# Mutating a nanobody against an Ottowia ferredoxin subunit

The target is the non-heme iron oxygenase ferredoxin subunit from Ottowia, possibly just one domain of it.

Target sequence: MNDWIAVATEGELFEGAAIAVTPIDDEIAIYKTEAGEVFATDNICTHDGHGRLCDGWLEGYEIECPLHQGRFDIRSGEATLAPCSDAIRSYAAKIEDGRVWLRLVD

Starting nanobody, numbered sequentially like the target: EVQLVESGGGLVQTGDSLRLSCAASGSISSDQIMAWFRQAPGKQRELVARVNGDGSATYADFAKVRFTISRDTAKQTVYLQMSSLRPEDTAVYYCAVNIYARKYWGQGTQVTVSS

Structure prediction before any mutation:
């Protein structure tokens, strides 16, 4: 079964910005770097259960939760700065044929 | 659309204080991050300070002691109180607001600190 899902149009996602999508149950953040690379993670910060990462501070490959300033690597989901210590899940994402694709593996 | 207007810049002397203001037009949520950046001639734009979604402040190392960021949510305005100014603080100071990880910028206000 093909796990790739179209979740947005390319024009909805600007360089240096993020969006949130909810393809099944969980809200997922999709980020686009200044260089145009696309990555995806769970949208809810693991530290507080409330901070939406798509509303956070994006610099390079780090997204900082807007509420308590914990950071994650958007490529891997690894926590990179306290108070965040638990990783968030990351997902494969790509832009192809004018659409943003997300892969919900496993 | 959000527009940001900085004010309060000018020419001052070493050791002076200066207060910058940034007023936002358009709808801004109280939990959206607002920030001050600066750019000196020939240098990259750098973070000075920001007010985070929970109301706490984050400062660049050079700003921790001498600068204070604050926010008046009702006026949609962020302030930067600068004290003990030095010539190396000379720069254009930019206000920013972060909406869906994207930064929206003001046009900047010039601060010049003479010896």
């Amino acid at each position: 079964m093909n796990d790739w899902i179209a979740v947005a149009t390319e024009g909805e996602l600007f360089e240096g910005a993020a969006i949130a999508v909810t393809p099944i149950d969980d809200e997922i953040a999709i980020y686009k770097t200044e260089a145009g690379e696309v990555f995806a993670t769970d949208n809810i910060c693991t530290h507080d259960g409330h901070g939406r990462l798509c509303d956070g501070w994006l610099e390079g490959y780090e997204i900082e939760c807007p509420l308590h300033q914990g950071r994650f690597d958007i490529r891997s989901g690894e926590a990179t700065l306290a108070p965040c210590s638990d990783a968030i899940r990351s997902y494969a994402a790509k832009i192809e044929d004018g659409r943003v694709w997300l892969r919900l593996v496993d | 659309e959000v527009q940001l207007v900085e004010s309060g810049g000018g020419l001052v002397q070493t050791g002076d204080s200066l207060r910058l203001s940034c007023a936002a037009s358009g709808s801004i949520s109280s939990d959206q991050i607002m920030a001050w950046f600066r750019q000196a001639p020939g240098k990259q734009r750098e973070l000075v300070a920001r007010v985070n979604g929970d109301g706490s402040a984050t400062y660049a190392d050079f700003a921790k002691v001498r600068f204070t960021i604050s926010r008046d949510t009702a006026k949609q305005t962020v302030y930067l109180q600068m004290s003990s100014l030095r010539p190396e603080d000379t720069a254009v100071y930019y206000c920013a607001v972060n909406i869906y990880a994207r930064k929206y910028w003001g046009q900047g206000t010039q601060v010049t600190v003479s010896s």

All structures and outcomes here are a model's predictions, and none has been measured.

## Mutant 1: D54N, Y100Q, A101H

With D54N in CDR2 and Y100Q and A101H in CDR3, predicted affinity is far lower than at the start. The starting binder's Asp54 rests against target Leu67, while its Tyr100 and Ala101 form backbone-to-backbone hydrogen bonds with target Ala18 and Cys54, respectively. Such bonds need a close approach, which a bulky histidine in place of alanine might obstruct. The model cannot place this mutant reliably, however, and no single mutation can be blamed.

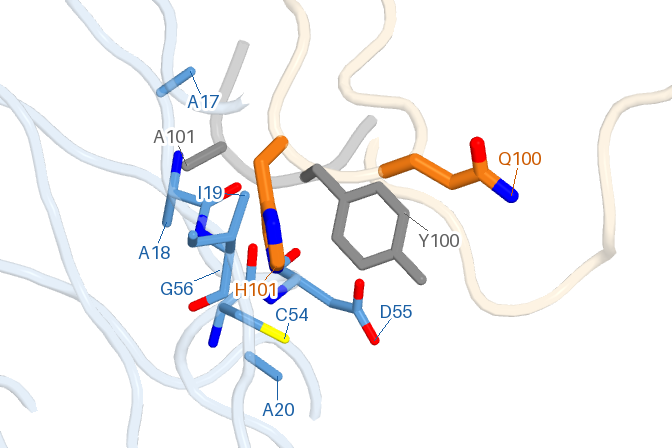
A101H and Y100Q are overlaid on the earlier pose near target Ala17, Ala18, Cys54 and Asp55, with old side chains gray, new ones orange and target residues blue. In every panel, a dashed line is a polar contact in that particular model; a bond that most other predictions lack is treated as absent in the text.

## Mutant 2: R50E

The CDR2 mutation R50E is expected to hurt badly. Binder Arg50 lies against target Trp57 and forms a salt bridge with target Glu64, despite the nearby positive charge of target Arg71. Glutamate yields no dependable pose, probably because it turns attraction to Glu64 into repulsion and offers less surface to the tryptophan ring.

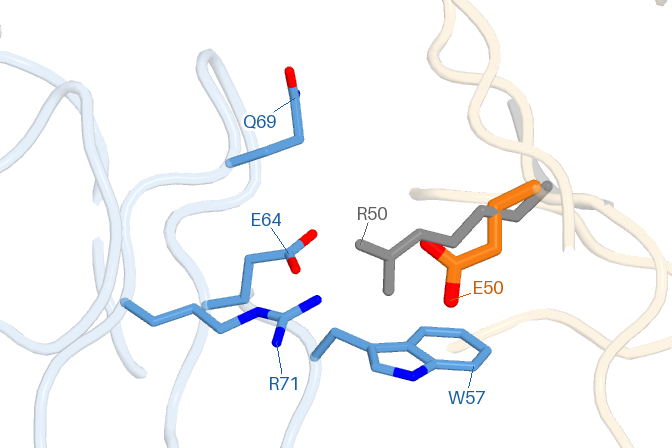
R50E is overlaid on the earlier pose beside target Trp57, Glu64 and Arg71.

## Mutant 3: R50Q, G53A, D54L

Three CDR2 mutations, R50Q, G53A and D54L, together underperform heavily in silico. Neutral glutamine cannot keep the salt bridge to target Glu64. Binder Gly53 hydrogen-bonds to target Pro66, backbone to backbone, and alanine could restrict the turn that allows this. Leucine seems a reasonable neighbor for target Leu67, but the binding mode is uncertain and the effects cannot be separated.

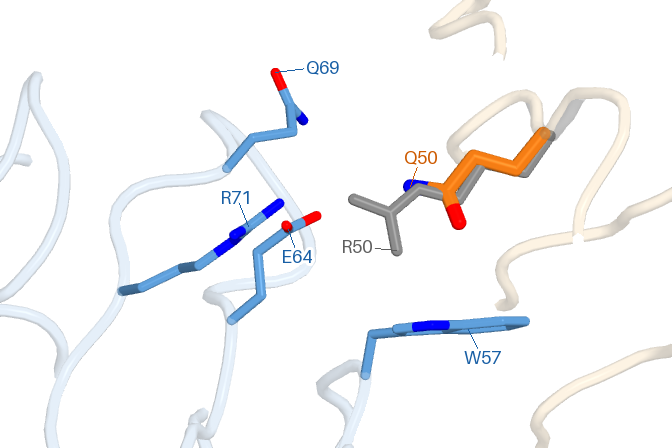
R50Q is superimposed on the earlier pose near target Trp57, Glu64 and Gln69.

## Mutant 4: A35W, G53F, A101L

Combining A35W in CDR1, G53F in CDR2 and A101L in CDR3 makes binding much less likely, by the model. All three original residues are small and sit right against the target: Ala35 at target Trp57, Gly53 at target Pro66, and Ala101 at target Ala17 and Leu58. No convincing complex emerges, so crowding at one or more of these sites is a plausible guess.

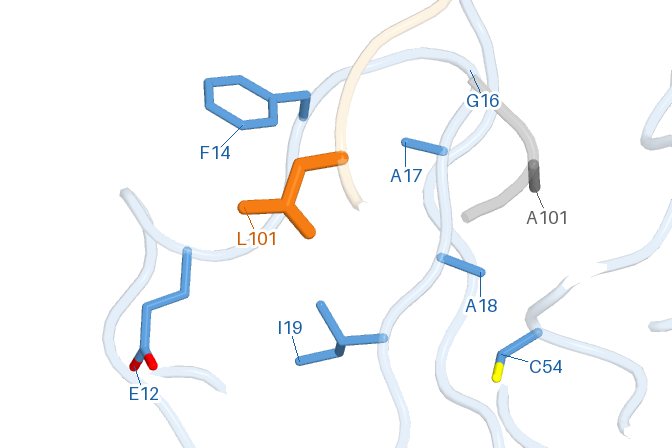
A101L is overlaid on the earlier pose near target Phe14, Ala17 and Cys54.

## Mutant 5: D31H, D54Y, S56T

The mutant carrying D31H in CDR1 with D54Y and S56T in CDR2 outperforms the start in silico and becomes the running best. Binder Asp31 had no stable contact, whereas His31 touches Asp55 in a target helix and removes a potentially repulsive negative charge. Binder Tyr54 offers target Leu67 a broad ring in place of a carboxylate, and Thr56 settles against target Gln69, which serine only grazed.

Neighbors adjust too. Binder Asn52 leaves target Gln69 and hydrogen-bonds to the backbone of target Pro66, as binder Gly53 loses its bond there. Binder Ile33 gains contact with target Gly56. The credit belongs to the three mutations jointly.

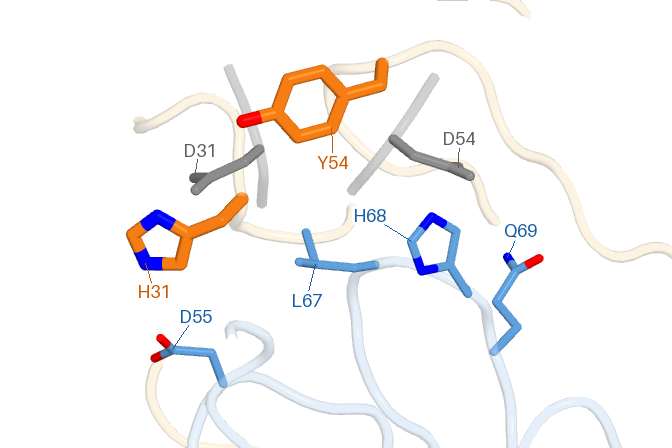
D54Y and D31H are shown with target Asp55, Leu67, His68 and Gln69.

## Mutant 6: R50Y, N98D, R102Y

Adding R50Y in CDR2 and N98D and R102Y in CDR3 sends predicted affinity far below the running best. Tyrosine at 50 gives up the salt bridge to target Glu64. Binder Asn98 hydrogen-bonds to the backbone of target Asp55 and Gly56, and aspartate lacks its donor group. Binder Arg102 loses the flexible chain that lay along target Phe14 and Ala17. Without a trustworthy pose, any of these could be responsible.

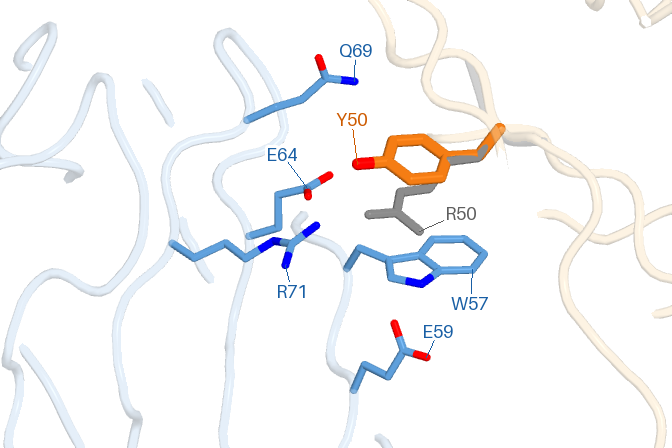
R50Y is overlaid on the earlier pose near target Trp57, Glu64 and Arg71.

## Mutant 7: Y100R

On this running best, Y100R in CDR3 is expected to hurt severely. Binder Tyr100 leans on target Cys54 and makes a backbone hydrogen bond with target Ala18. Arginine could in principle keep that bond, yet the model finds no reliable placement. The contacts do not explain so large a drop.

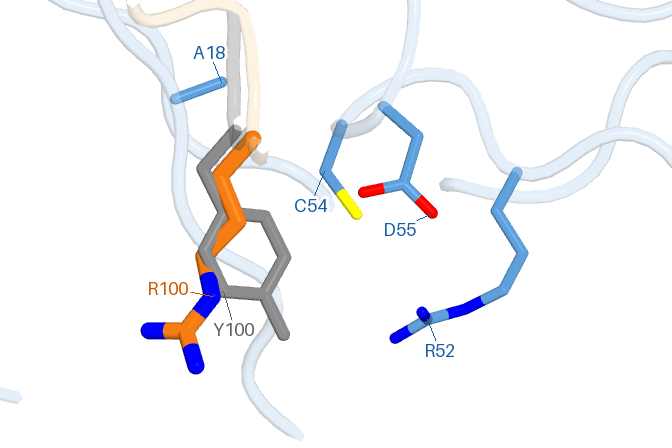
Y100R is shown with target Ala18, Arg52, Cys54 and Asp55.

## Mutant 8: T58K

Predicted affinity rises with T58K in CDR2, and this mutant becomes the running best. Binder Thr58 hydrogen-bonded to target Gln69. The longer lysine lies against that residue and reaches target Glu64, joining binder Arg50 in pairing with its negative charge. That salt bridge apparently outweighs the proximity of target Arg71. Elsewhere, binder His31 gains contact with target Leu67, Ile33 loses touch with target Gly56, and Lys103 loses its hydrogen bond to the backbone of target Leu58.

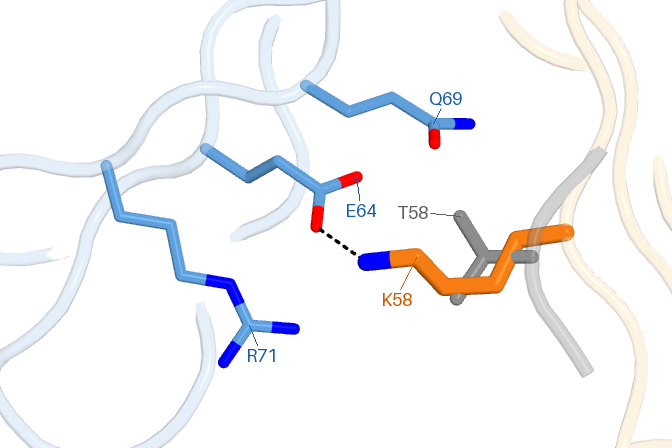
T58K is shown with target Glu64, Gln69 and Arg71.

## Mutant 9: R50Y, Y100Q, R102L

R50Y in CDR2, joined by Y100Q and R102L in CDR3, falls far short of the running best in silico. The mutations remove one partner of target Glu64, the ring beside target Cys54, and the long side chain over target Phe14. No credible pose results. Losing binder Arg50 is a suspect even with Lys58 present, though it is not tested alone here.

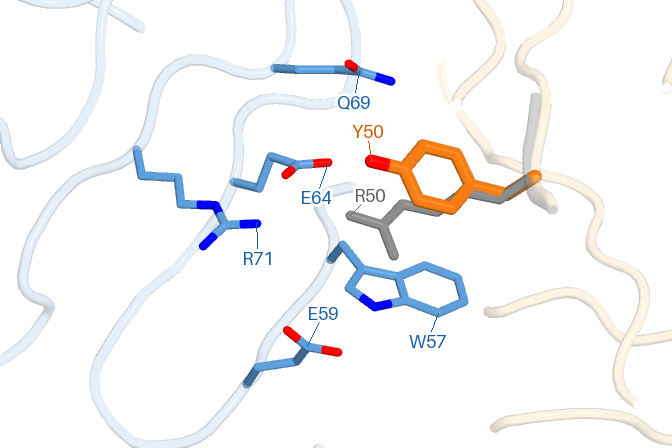
R50Y is superimposed on the earlier pose beside target Trp57, Glu59 and Glu64.

## Mutant 10: H31N, N98S

With H31N in CDR1 and N98S in CDR3, the model considers binding much less likely. Binder His31 rested on target Leu67, whereas Asn31 only brushes target Asp55 and Pro66. Binder Ser98 keeps the contact with target Trp57 and the bond to the Gly56 backbone, but loses the bond to the Asp55 backbone. Both smaller side chains seem to lack reach. Binder Ile33 and Lys103 regain their contacts with target Gly56 and Leu58, which does not compensate.

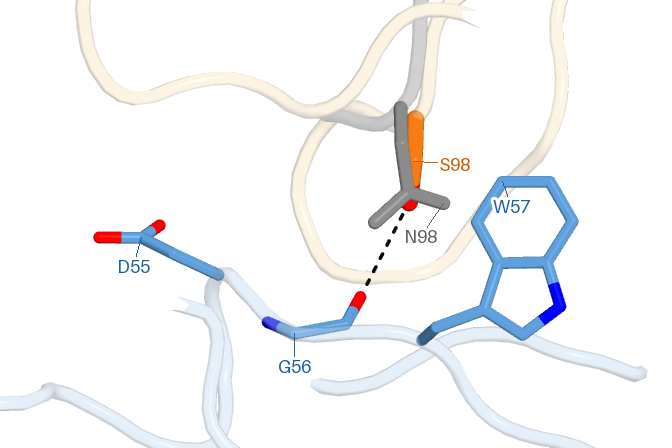
N98S is shown with target Asp55, Gly56 and Trp57.

## Mutant 11: K58S, R102Y

Pairing K58S in CDR2 with R102Y in CDR3 lowers predicted affinity sharply. Serine is short and neutral, so it cannot replace lysine's salt bridge to target Glu64. A rigid tyrosine may also fit target Phe14 and Ala17 less well than arginine. The model settles on no clear pose, and the share of each mutation is unknown.

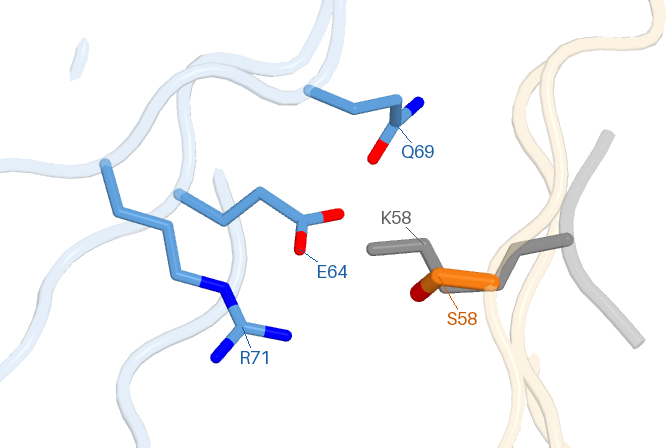
K58S is shown beside target Glu64, Gln69 and Arg71.

## Mutant 12: Y54T, R102L

Y54T in CDR2 and R102L in CDR3 are together expected to do substantial harm. Threonine offers target Leu67 less surface than tyrosine. Leucine looks chemically suited to target Phe14 and Ala17, but lacks arginine's length and charge. Either loss might explain why the complex cannot be modelled with confidence.

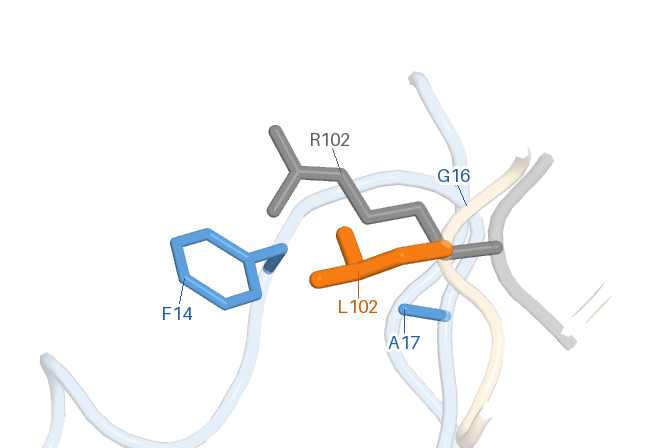
R102L is overlaid on the earlier pose near target Phe14, Gly16 and Ala17.

## Mutant 13: Q32N, A57T

Q32N in CDR1 and A57T in CDR2 outperform the running best in silico, and both are carried forward. Binder Gln32 had no lasting contact, and Asn32 just grazes target Asp55. Binder Ala57 scarcely met target Gln69, whereas Thr57 hydrogen-bonds to it through its own backbone. Binder His31 also gains target Pro66, while Lys58 moves off target Gln69. Since the new bond comes from the main chain, the pair may work by subtly repositioning the loops.

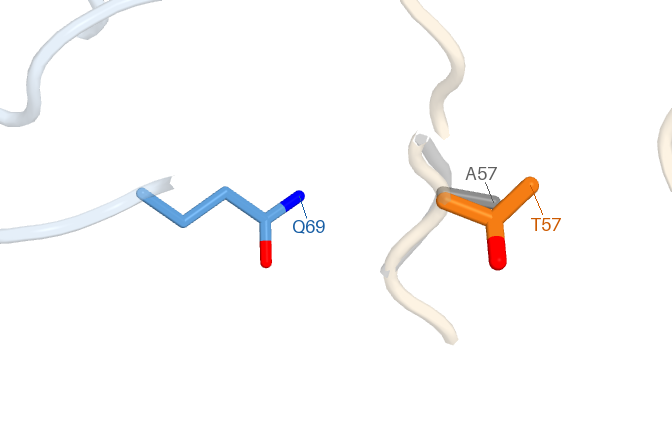
A57T is shown with target Gln69.

## Mutant 14: Y100R, A101G

Predicted affinity is far lower with the adjacent CDR3 mutations Y100R and A101G. Arginine replaces the ring beside target Cys54, and glycine deletes the methyl group that nestles against target Ala17 and Leu58. Glycine could also loosen the segment that bonds to the backbones of target Ala18 and Cys54. There is no reliable pose to confirm this.

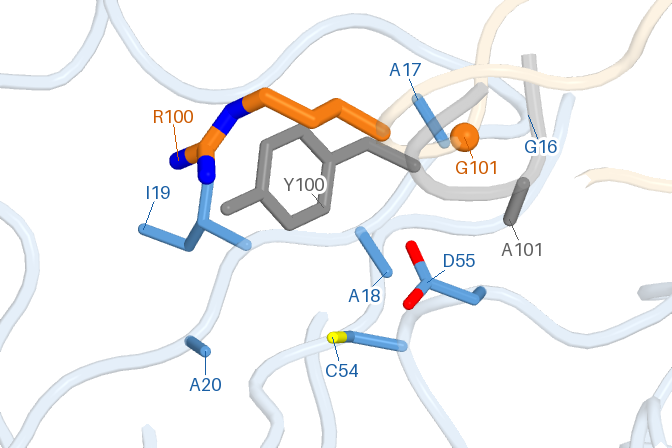
Y100R and A101G are overlaid on the earlier pose near target Ala17, Ala18 and Cys54.

## Mutant 15: H31R

By the model, H31R in CDR1 makes binding far less likely. Binder His31 fits against target Asp55, Pro66 and Leu67. Arginine might seem a natural partner for the aspartate, but it produces no well-defined complex. The site probably suits a compact ring better than a long, charged chain.

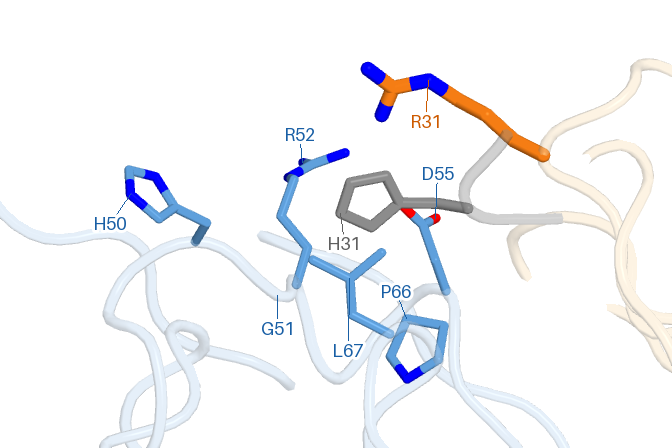
H31R is shown with target Arg52, Asp55, Pro66 and Leu67.

## Mutant 16: R50E, T56V, N98H

The combination of R50E and T56V in CDR2 with N98H in CDR3 underperforms by a wide margin in silico. R50E, already damaging alone, again brings a negative charge toward target Glu64. Valine lacks the hydroxyl of binder Thr56, which now hydrogen-bonds to the backbone of target Leu67. Histidine may not reproduce the bonds from binder Asn98 to target Asp55 and Gly56. The pose is uncertain, and the charge reversal could be explanation enough.

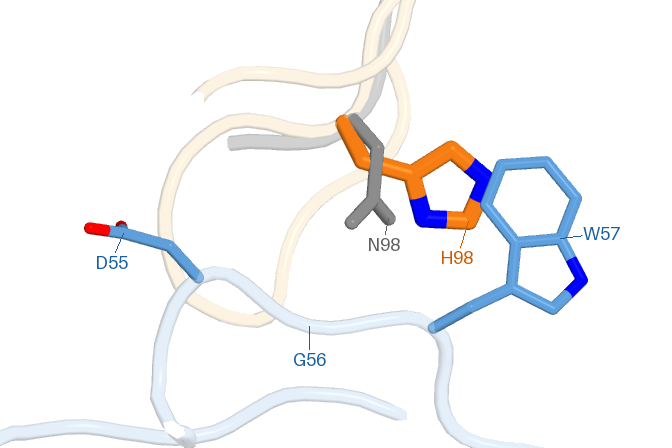
N98H is overlaid on the earlier pose beside target Asp55, Gly56 and Trp57.

## Mutant 17: Y100R

Applied to the current running best, Y100R in CDR3 leaves predicted affinity about the same and is not carried forward. Binder Arg100 keeps the backbone hydrogen bond with target Ala18 but loses the contact with target Cys54. The same mutation was very costly in mutant 7, so the intervening T58K, Q32N and A57T may give the interface more tolerance. This result also points to A101G as the damaging addition in mutant 14.

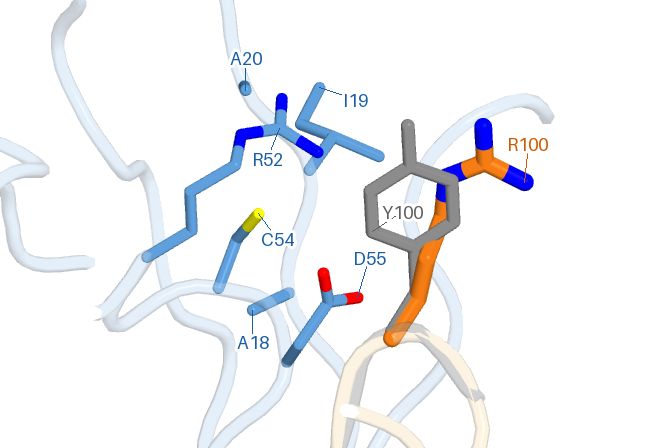
Y100R is shown with target Ala18, Ile19, Ala20 and Cys54.

## Mutant 18: R102W

A steep fall in predicted affinity follows R102W in CDR3. Binder Arg102 lies along target Phe14 and Ala17, and tryptophan gives no dependable pose despite the chance to meet another aromatic ring. Together with the tyrosine and leucine combinations, this suggests that hydrophobic bulk cannot substitute for arginine's flexible reach or charge.

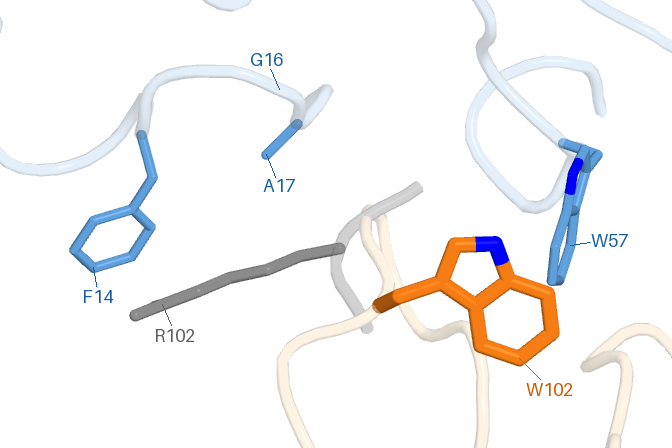
R102W is superimposed on the earlier pose near target Phe14, Ala17 and Trp57.

## Mutant 19: Y54S

Y54S in CDR2 is expected to hurt greatly. Binder Tyr54 covers target Leu67, whereas serine makes no stable contact. Binder His31 also loses target Pro66 and Leu67, and Thr56 loses its bond to the Leu67 backbone. The ring therefore seems to steady its neighbors around this target loop.

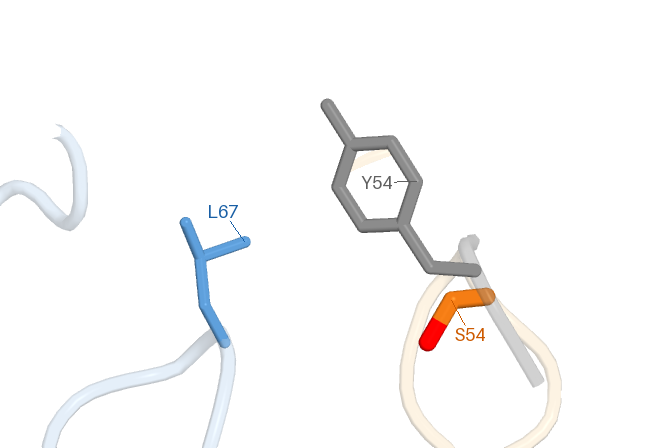
Y54S is shown with target Leu67.

## The final design

The overall best is mutant 13, carrying D31H, Q32N, D54Y, S56T, A57T and T58K. It far outperforms the start in silico, although its predicted interface is only moderately confident.

Final sequence: EVQLVESGGGLVQTGDSLRLSCAASGSISSHNIMAWFRQAPGKQRELVARVNGYGTTKYADFAKVRFTISRDTAKQTVYLQMSSLRPEDTAVYYCAVNIYARKYWGQGTQVTVSS

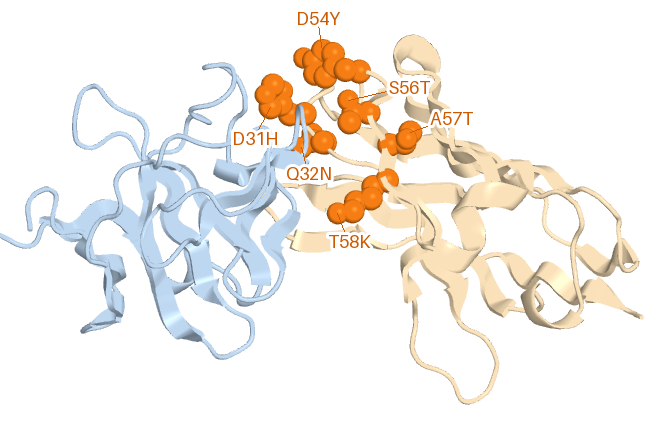
The final complex shows the target in pale blue, the binder in pale orange and the side chains that differ from the start as orange spheres.

## What this target wants from a binder

The predictions favor keeping target Trp57 surrounded by binder Ile33, framework Phe37, Arg50, Asn98 and Lys103. Beside it, target Glu64 calls for long, positive side chains at binder positions 50 and 58, even with target Arg71 close by.

Around target Pro66 and Leu67, the model prefers rings, namely binder His31 and Tyr54, supported by hydrogen bonds from binder Asn52 and Thr56. The backbone of binder Thr57 adds a bond to target Gln69.

In CDR3, the predictions favor Asn98 for bonding to the target backbone, a small alanine at 101, and arginine at 102 against target Phe14. Position 100 contributes a backbone bond to target Ala18, and tyrosine is the safer choice because arginine is tolerated in only one background.

The clearest things to avoid, by the model, are a negative charge at 50, arginine at 31, a tiny side chain at 54, glycine at 101 and tryptophan at 102. Enlarging binder positions 35, 53 and 101 also looks risky, though that evidence comes only from combined mutations.